The starting design is a nanobody (VHH) set against a RelE/ParE family toxin of a type II toxin-antitoxin system from Pseudonocardiaceae.

Target sequence: MLAREWDYYTAPGGGSPVAKELQKVKLSEWEVGRLDALLDLVADGMARPNIDFKYLRDGVSEVLIDGRDRTFRLFYADLGGGPLLLALHFISKKRQVDKRALDLAVKRLREWTKRHS

Starting nanobody: QVQLQESGGGLVQAGGSLRLSCAASGHTSRIYAIGWFRQAPGKEREFVGAIKRRNGKTSYADSVKDRFTISRDNAKNTVYLEMNNLKPEDTAVYYCAAGLNILANERLPDRYDYWGQGTQVTVSS

Folding the sequences together gives this model.
């Protein structure tokens, strides 16, 4: 069975914008635990489609994490030819998905894929 | 921020065992994962294994799977690497590293934010 592994998108100049997005949110210990559990479900192949994650478009999926007072969205790609789950964009919102956030995740995936073809 | 101190290295005969310790101090609540890496002379630093601090989940390089075990003592902020059935090819400087990002690939050294000074393990034939 192929083990899946998370990593985050790095920009061509070496920057780590997803890591910065995560740090900026300042997750509570409870929120970290929720995210950790859900990331493990996805990596282990135990996540349920349309319950724990949802495919959106152009190779990009999302994991939705319900916090106590806020919702987090992790946009990612499942790069099916290998073990990699690539985190593309992380946001916190109290309301529904911003189309611009999805567009950014898609742009990052296309850019990354060109560099790793 | 975070300081890491390895200990427990030394000389051991092939087939023997050692236990390495990685004591963390400073802002240890920020640590998401502790990784073990090793570097033999003239080679690149290679992944040995990692443990997630919060849930204790471990991962290992194929070359050490079933011989090495990572465990933790959260009360002491210490992670252990138990190395059994040691082989001469396990000879290296062993490093522990602390990663602060839940999304980082635990197998990649450049995803880790803080590093210990290393401890030498030498396995004689």
């Amino acid at each position: 069975m192929l083990a899946r592994e998370w990593d985050y998108y790095t920009a061509p100049g070496g920057g780590s914008p997803v890591a910065k997005e995560l740090q900026k949110v300042k997750l509570s210990e409870w929120e970290v635990g929720r995210l950790d559990a859900l990331l493990d479900l996805v990596a282990d192949g135990m996540a349920r489609p349309n319950i724990d994650f949802k495919y959106l478009r152009d190779g990009v999926s999302e994991v939705l994490i319900d916090g106590r007072d806020r919702t987090f969205r992790l946009f990612y790609a499942d790069l099916g030819g290998g073990p990699l789950l690539l985190a593309l964009h992380f946001i916190s919102k109290k309301r529904q998905v911003d189309k611009r956030a999805l567009d950014l995740a898609v742009k990052r995936l296309r850019e990354w894929t060109k560099r790793h073809s | 921020q975070v300081q890491l101190q390895e200990s427990g290295g030394g000389l051991v005969q092939a087939g023997g065992s050692l236990r390495l310790s990685c004591a963390a101090s400073g802002h240890t609540s920020r640590i998401y994962a502790i990784g073990w890496f090793r570097q033999a002379p003239g080679k690149e630093r290679e992944f040995v294994g990692a443990i997630k601090r919060r849930n204790g989940k471990t991962s290992y390089a194929d070359s050490v799977k079933d011989r090495f075990t990572i465990s933790r003592d959260n009360a002491k902020n210490t992670v252990y690497l138990e190395m059994n059935n040691l082989k001469p090819e396990d000879t290296a400087v062993y490093y522990c590293a602390a990663g602060l990002n839940i999304l980082a690939n635990e197998r990649l050294p450049d995803r880790y934010d803080y590093w210990g000074q290393g401890t030498q393990v030498t396995v004689s034939s």

Numbering runs sequentially along each chain, without an antibody scheme. All structures and outcomes here are a prediction model's view of the interface, and none is a laboratory measurement.

The nanobody's CDR3 runs along the target strand from E5 to Y8, making backbone hydrogen bonds through L103 and N105. Its I102 and L103 reach a hydrophobic patch formed by target Y8, L22, L35, L39, L74 and A87, while its R107 and R111 form salt bridges with target E5 and D7. Binder Y32 in CDR1 and K52, N55 and K57 in CDR2 face an acidic helix carrying target D36, D40 and D44. Each candidate is made from, and compared with, the best design so far, called the template.

With A104→Y in CDR3, computed binding goes down sharply. The alanine rests against target Y8, whereas the tyrosine only grazes target W6, D7 and Y8. Binder L103 also loses its packing on that Y8, and N105 its backbone hydrogen bond to target D7, suggesting that the ring crowds the loop.

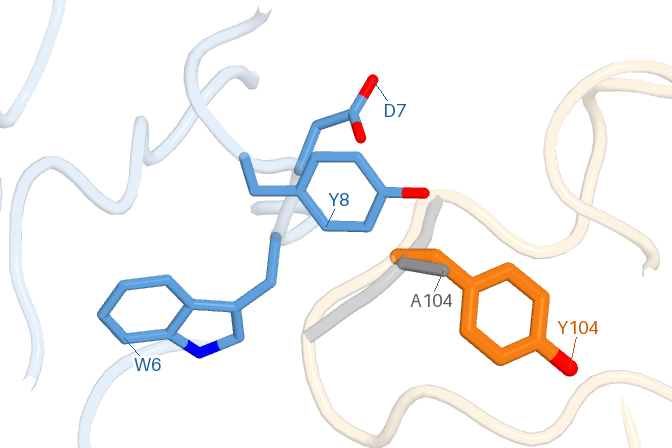
A104→Y beside target W6, D7 and Y8, with the old side chain gray, the new one orange and target residues blue. Throughout, dashed lines are the polar contacts of just the one model drawn; a bond that most other predictions lack is treated as absent in the text.

A104→G makes the nanobody much less likely to bind, by the model, which cannot place it reliably. Glycine removes the methyl group that meets target Y8 and allows more backbone motion. Either effect could matter, and together with the tyrosine result this suggests a snug fit for alanine.

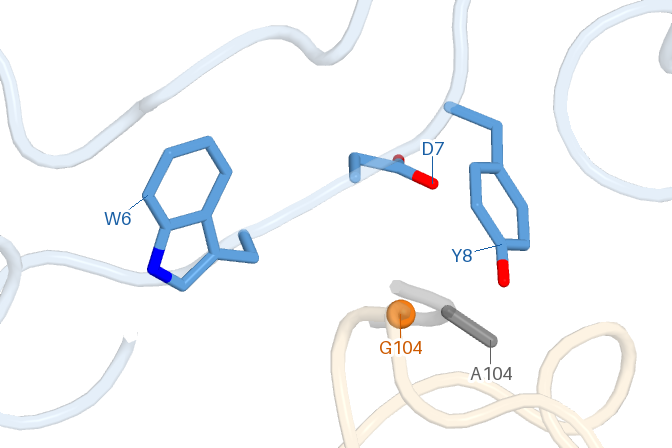
A104→G near target W6, D7 and Y8.

The candidate combining S29→Y, R54→H and A104→Y is inferior by the score. Binder Y29 finds no lasting partner. In CDR2, H54 trades the arginine's hydrogen bond to the target E29 backbone for one to target D36. Y104 again makes only glancing contact, and binder L103 loses its backbone bond to target D7. The tyrosine at 104 is a suspect, though the edits cannot be separated.

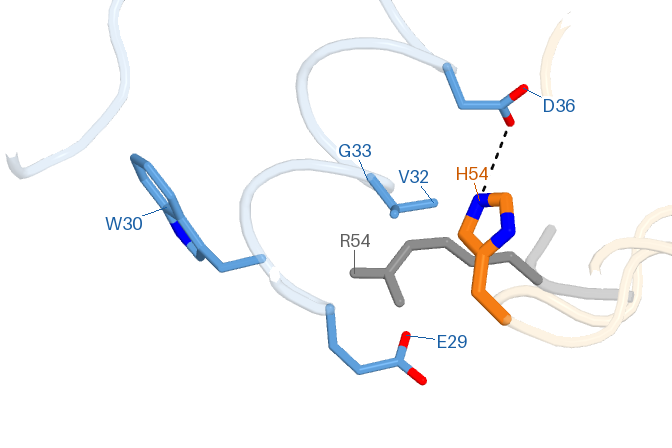
R54→H with target E29, W30, V32, G33 and D36.

R107→K leaves computed binding about level. Lysine keeps the salt bridge to target E5 and also lies against that residue, so either positive side chain seems to serve. The template retains arginine.

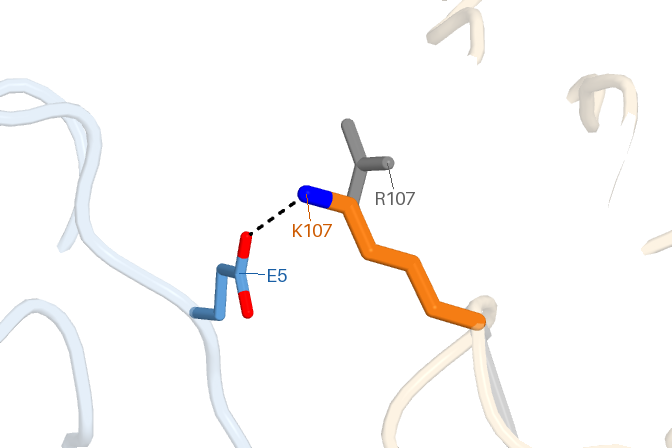
R107→K next to target E5.

Together, Y32→T, I102→M and L108→R are predicted to impair binding severely. Binder T32 touches target V32 but gives up the tyrosine's hold on D36, and R108 only brushes target T10. Where the branched I102 nestles among target L22, L35, D36 and L39, methionine scarcely reaches Y8. That lost hydrophobic packing is a plausible cause, although it is not tested alone.

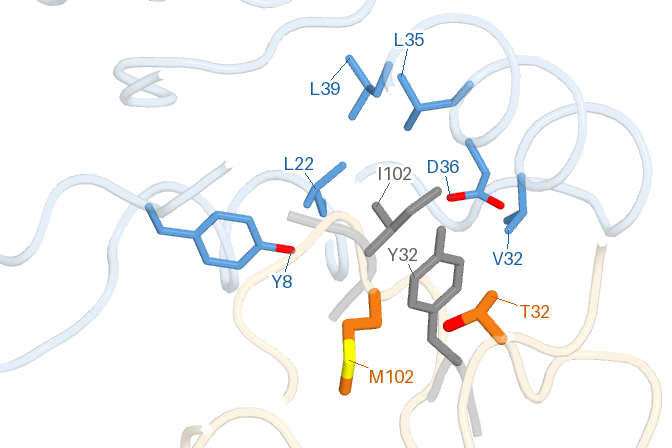
I102→M and Y32→T with target Y8, L22, V32, L35, D36 and L39.

Computed binding drops steeply for Y32→G, K57→G and R107→E, and no dependable binding mode emerges. The glycines remove side chains that engage target D36, D40 and D44, while the glutamate puts a negative charge where arginine pairs with target E5. Lost attraction and added repulsion may both contribute.

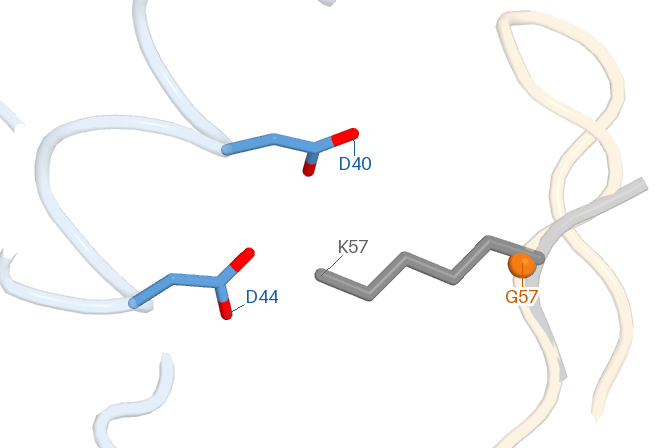
K57→G near target D40 and D44, with the candidate laid onto the template's pose.

N101→L in CDR3 is expected to hurt. Leucine keeps the asparagine's contacts with target Y8 and A19 and adds L22, but binder L103 comes off target Y8 and R111 packs less against target D7. The extra hydrophobic contact may come at the expense of its neighbours' fit.

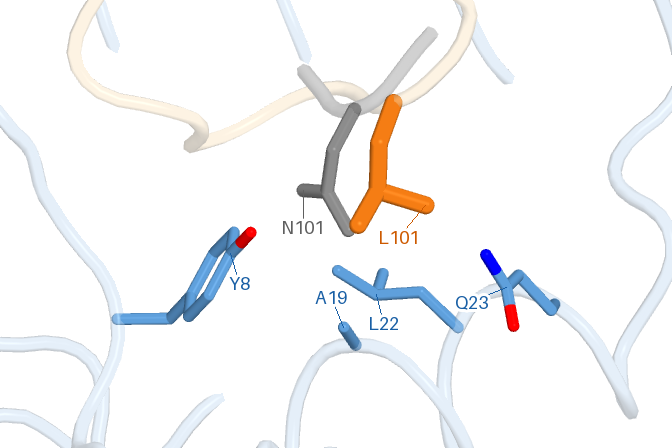
N101→L among target Y8, A19, L22 and Q23.

A candidate carrying Y32→L, K57→H and R111→Y is far inferior by the score. Its position on the target is too uncertain to read contacts from. Leucine cannot make the tyrosine's hydrogen bond to target D36, and the other edits replace the positive partners of target D40, D44 and D7 with largely neutral rings, which probably suit this acidic surface poorly.

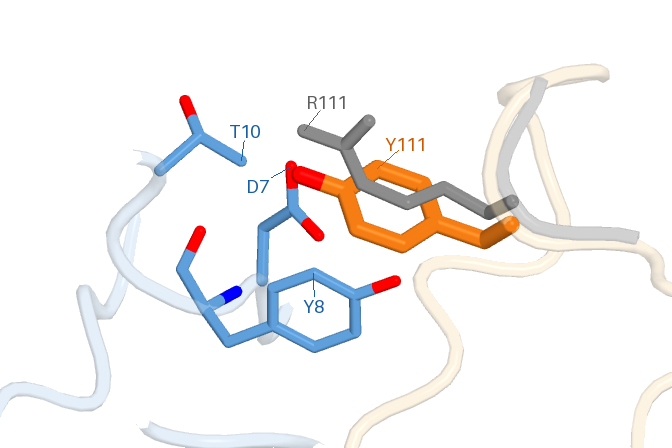
R111→Y near target D7, Y8 and T10, with the candidate overlaid on the template's pose.

Y32→W, N55→I and K57→E leave the design far less likely to bind, by the model, again without a trustworthy complex. Tryptophan adds bulk beside target D36, and isoleucine cannot reproduce the asparagine's hydrogen bonds to target D36 and D40. Glutamate would face target D40 and D44 with like charge. Any of these could be responsible.

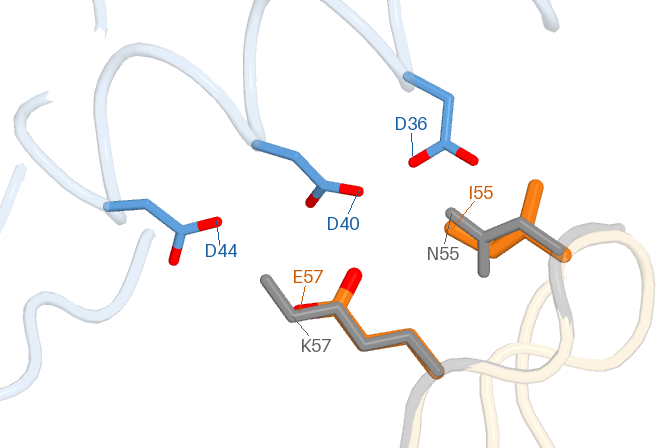
N55→I and K57→E near target D36, D40 and D44, with the candidate superimposed on the template's pose.

On its own, R111→H is predicted to impair binding heavily, and the model settles on no clear arrangement. The arginine forms a salt bridge with target D7 and lies against Y8. Histidine is shorter and mostly uncharged, so it probably cannot fill both roles.

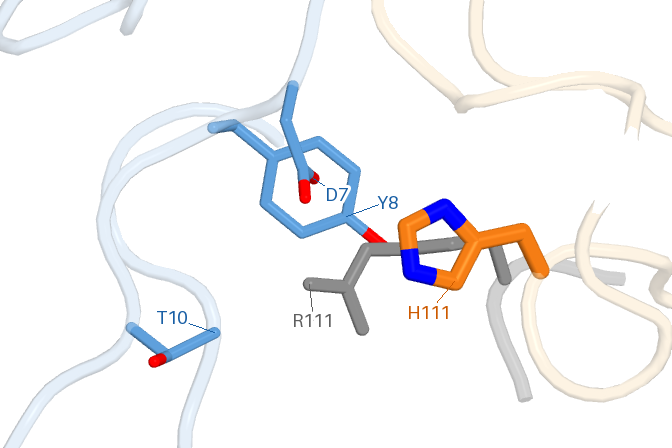
R111→H beside target D7, Y8 and T10.

With S29→T, R54→L and E106→S, computed binding goes up. Binder L54 packs on target V32, a nonpolar partner that suits leucine, in place of the arginine's contacts with target E29 and G33. T29 has no stable contact, and S106 only skims target E5, though removing a negative charge near that residue may be useful. No edit can be credited alone, and all three enter the template.

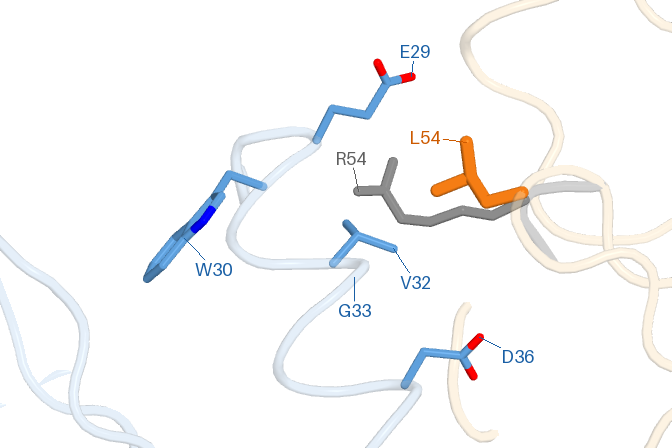
R54→L with target E29, W30, V32, G33 and D36.

R111→G is expected to hurt a great deal. Glycine keeps neither the salt bridge to target D7 nor the packing on Y8, and binder N105 loses its backbone hydrogen bond to the same aspartate. As with histidine, the result suggests that the arginine helps secure CDR3 along the strand.

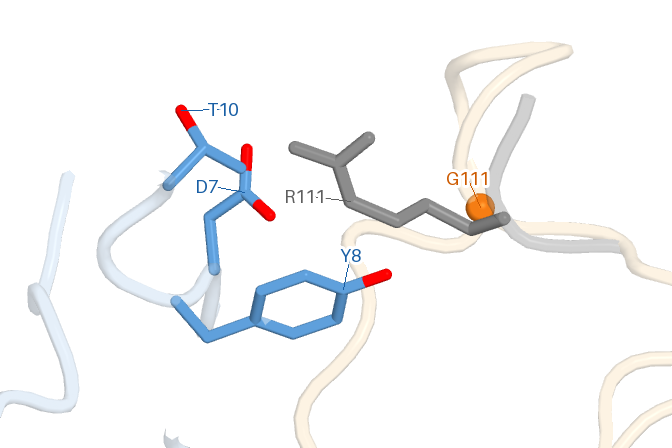
R111→G near target D7, Y8 and T10.

G99→L, at the base of CDR3, is predicted to improve binding. Neither residue has a sustained contact with the target. Elsewhere, binder N101 regains its packing on target A19 and L103 leaves target W6, which hardly explains the result. Leucine may steady the loop from within the nanobody. The template now includes L99.

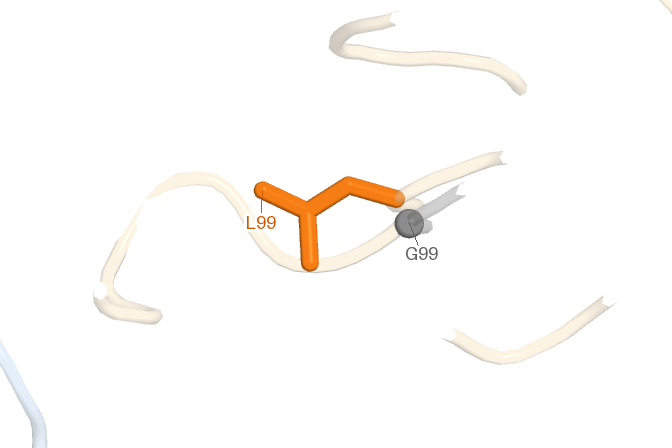
G99→L, with no target residue close enough to be drawn.

The combination of L103→F, A104→Y and R111→N is less likely to bind, by the model. Binder F103 gains target V18, A19, L35 and F90 but loses L39, A87 and the leucine's backbone hydrogen bond, which in this template goes to target Y8. Y104 moves to target S16 and A19, N111 loses the salt bridge to target D7, and N105 parts from the target W6 backbone. The new packing apparently fails to make up for the looser hold on the strand.

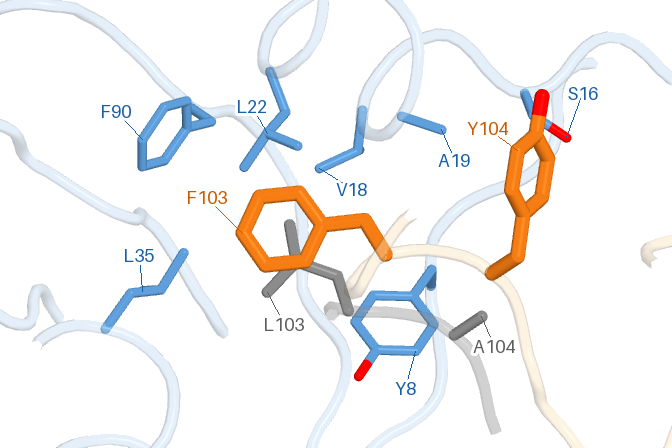
L103→F and A104→Y with target Y8, S16, V18, A19, L22, L35 and F90.

Computed binding goes down with L54→M, N105→Q and S106→D. Binder M54 stays on target V32 and adds E29, while Q105 preserves the strand bonds and adds a hydrogen bond to target E5. Apart from binder L103 slipping off target Y8, the contacts offer little explanation. D106 has no regular partner, but it does return a negative charge to a loop facing acidic residues.

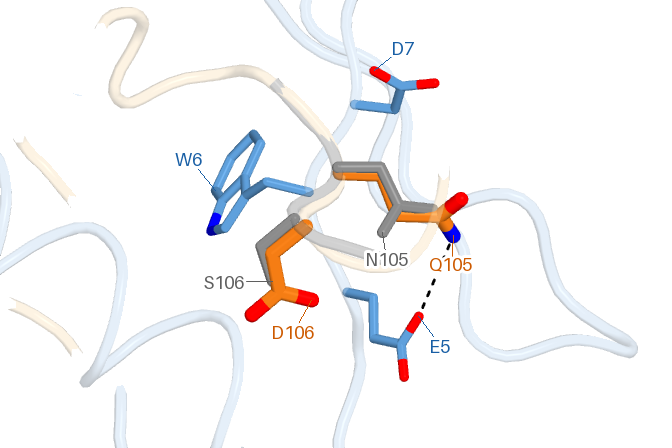
N105→Q and S106→D along target E5, W6 and D7.

N101→M, L103→V and N105→L give a candidate that is greatly inferior by the score. Binder M101 keeps target A19 but loses Y8, and the shorter V103 no longer reaches target L22, L74 or A87. L105 lacks the asparagine's backbone bonds to target W6 and D7, and binder I102 comes away from target D36 and L39. Both the hydrophobic fit and the strand pairing appear to suffer.

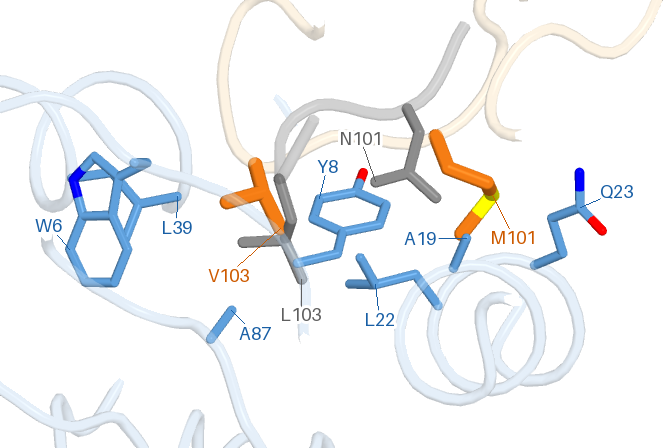
L103→V and N101→M with target W6, Y8, A19, L22, Q23, L39 and A87.

Y32→F in CDR1 is expected to help. Without the hydroxyl, the hydrogen bond to target D36 disappears, but the ring still packs on that residue and now on target V32 too. Binder N101 gains a hydrogen bond to the target A19 backbone, while L103 loses target L39. The ring's packing seems to be worth more here than the polar bond, and F32 joins the template.

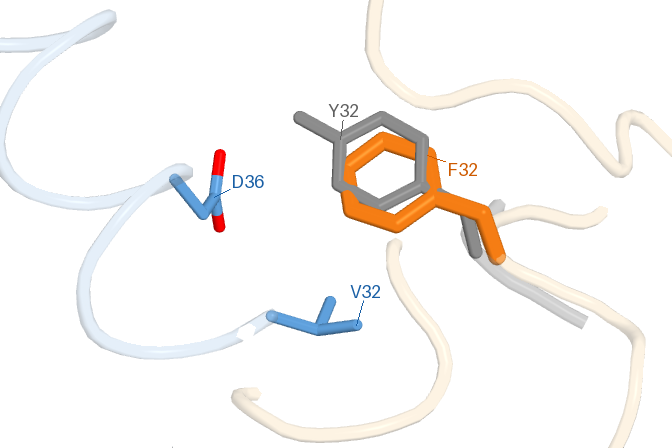
Y32→F against target V32 and D36.

This template is the best design overall, carrying S29→T, Y32→F, R54→L, G99→L and E106→S. Its computed binding is far above that of the starting design, and the model is confident in its interface.

Final nanobody: QVQLQESGGGLVQAGGSLRLSCAASGHTTRIFAIGWFRQAPGKEREFVGAIKRLNGKTSYADSVKDRFTISRDNAKNTVYLEMNNLKPEDTAVYYCAALLNILANSRLPDRYDYWGQGTQVTVSS

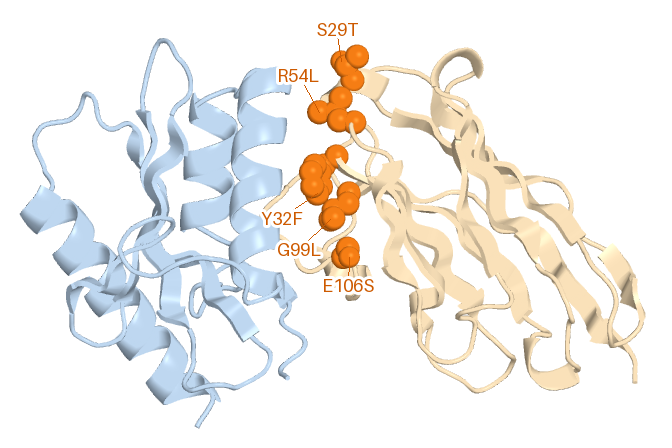
The whole final complex, with the target pale blue, the binder pale orange and side chains that differ from the start shown as orange spheres.

Against this target, the predictions favor a CDR3 that pairs with the W6 to Y8 strand through binder L103 and N105, and fills the adjoining hydrophobic patch with I102 and L103. They prefer alanine at binder 104 to glycine or tyrosine, asparagine to leucine at 101, and leucine to glycine at 99. The acidic strand residues call for positive partners: arginine at binder 111 for target D7, and arginine or lysine at 107 for target E5.

Along the helix, the favored design sets binder K52, N55 and K57 against target D36, D40 and D44, and binder R53 against target E29. Around target V32 it uses nonpolar side chains, binder F32 and L54, though only F32 is tested alone. The predictions argue against removing R111 and, less directly because those edits come in groups, against putting acidic residues opposite the target's carboxylates. Extra side-chain contacts also seem a poor trade whenever they loosen CDR3 from the strand.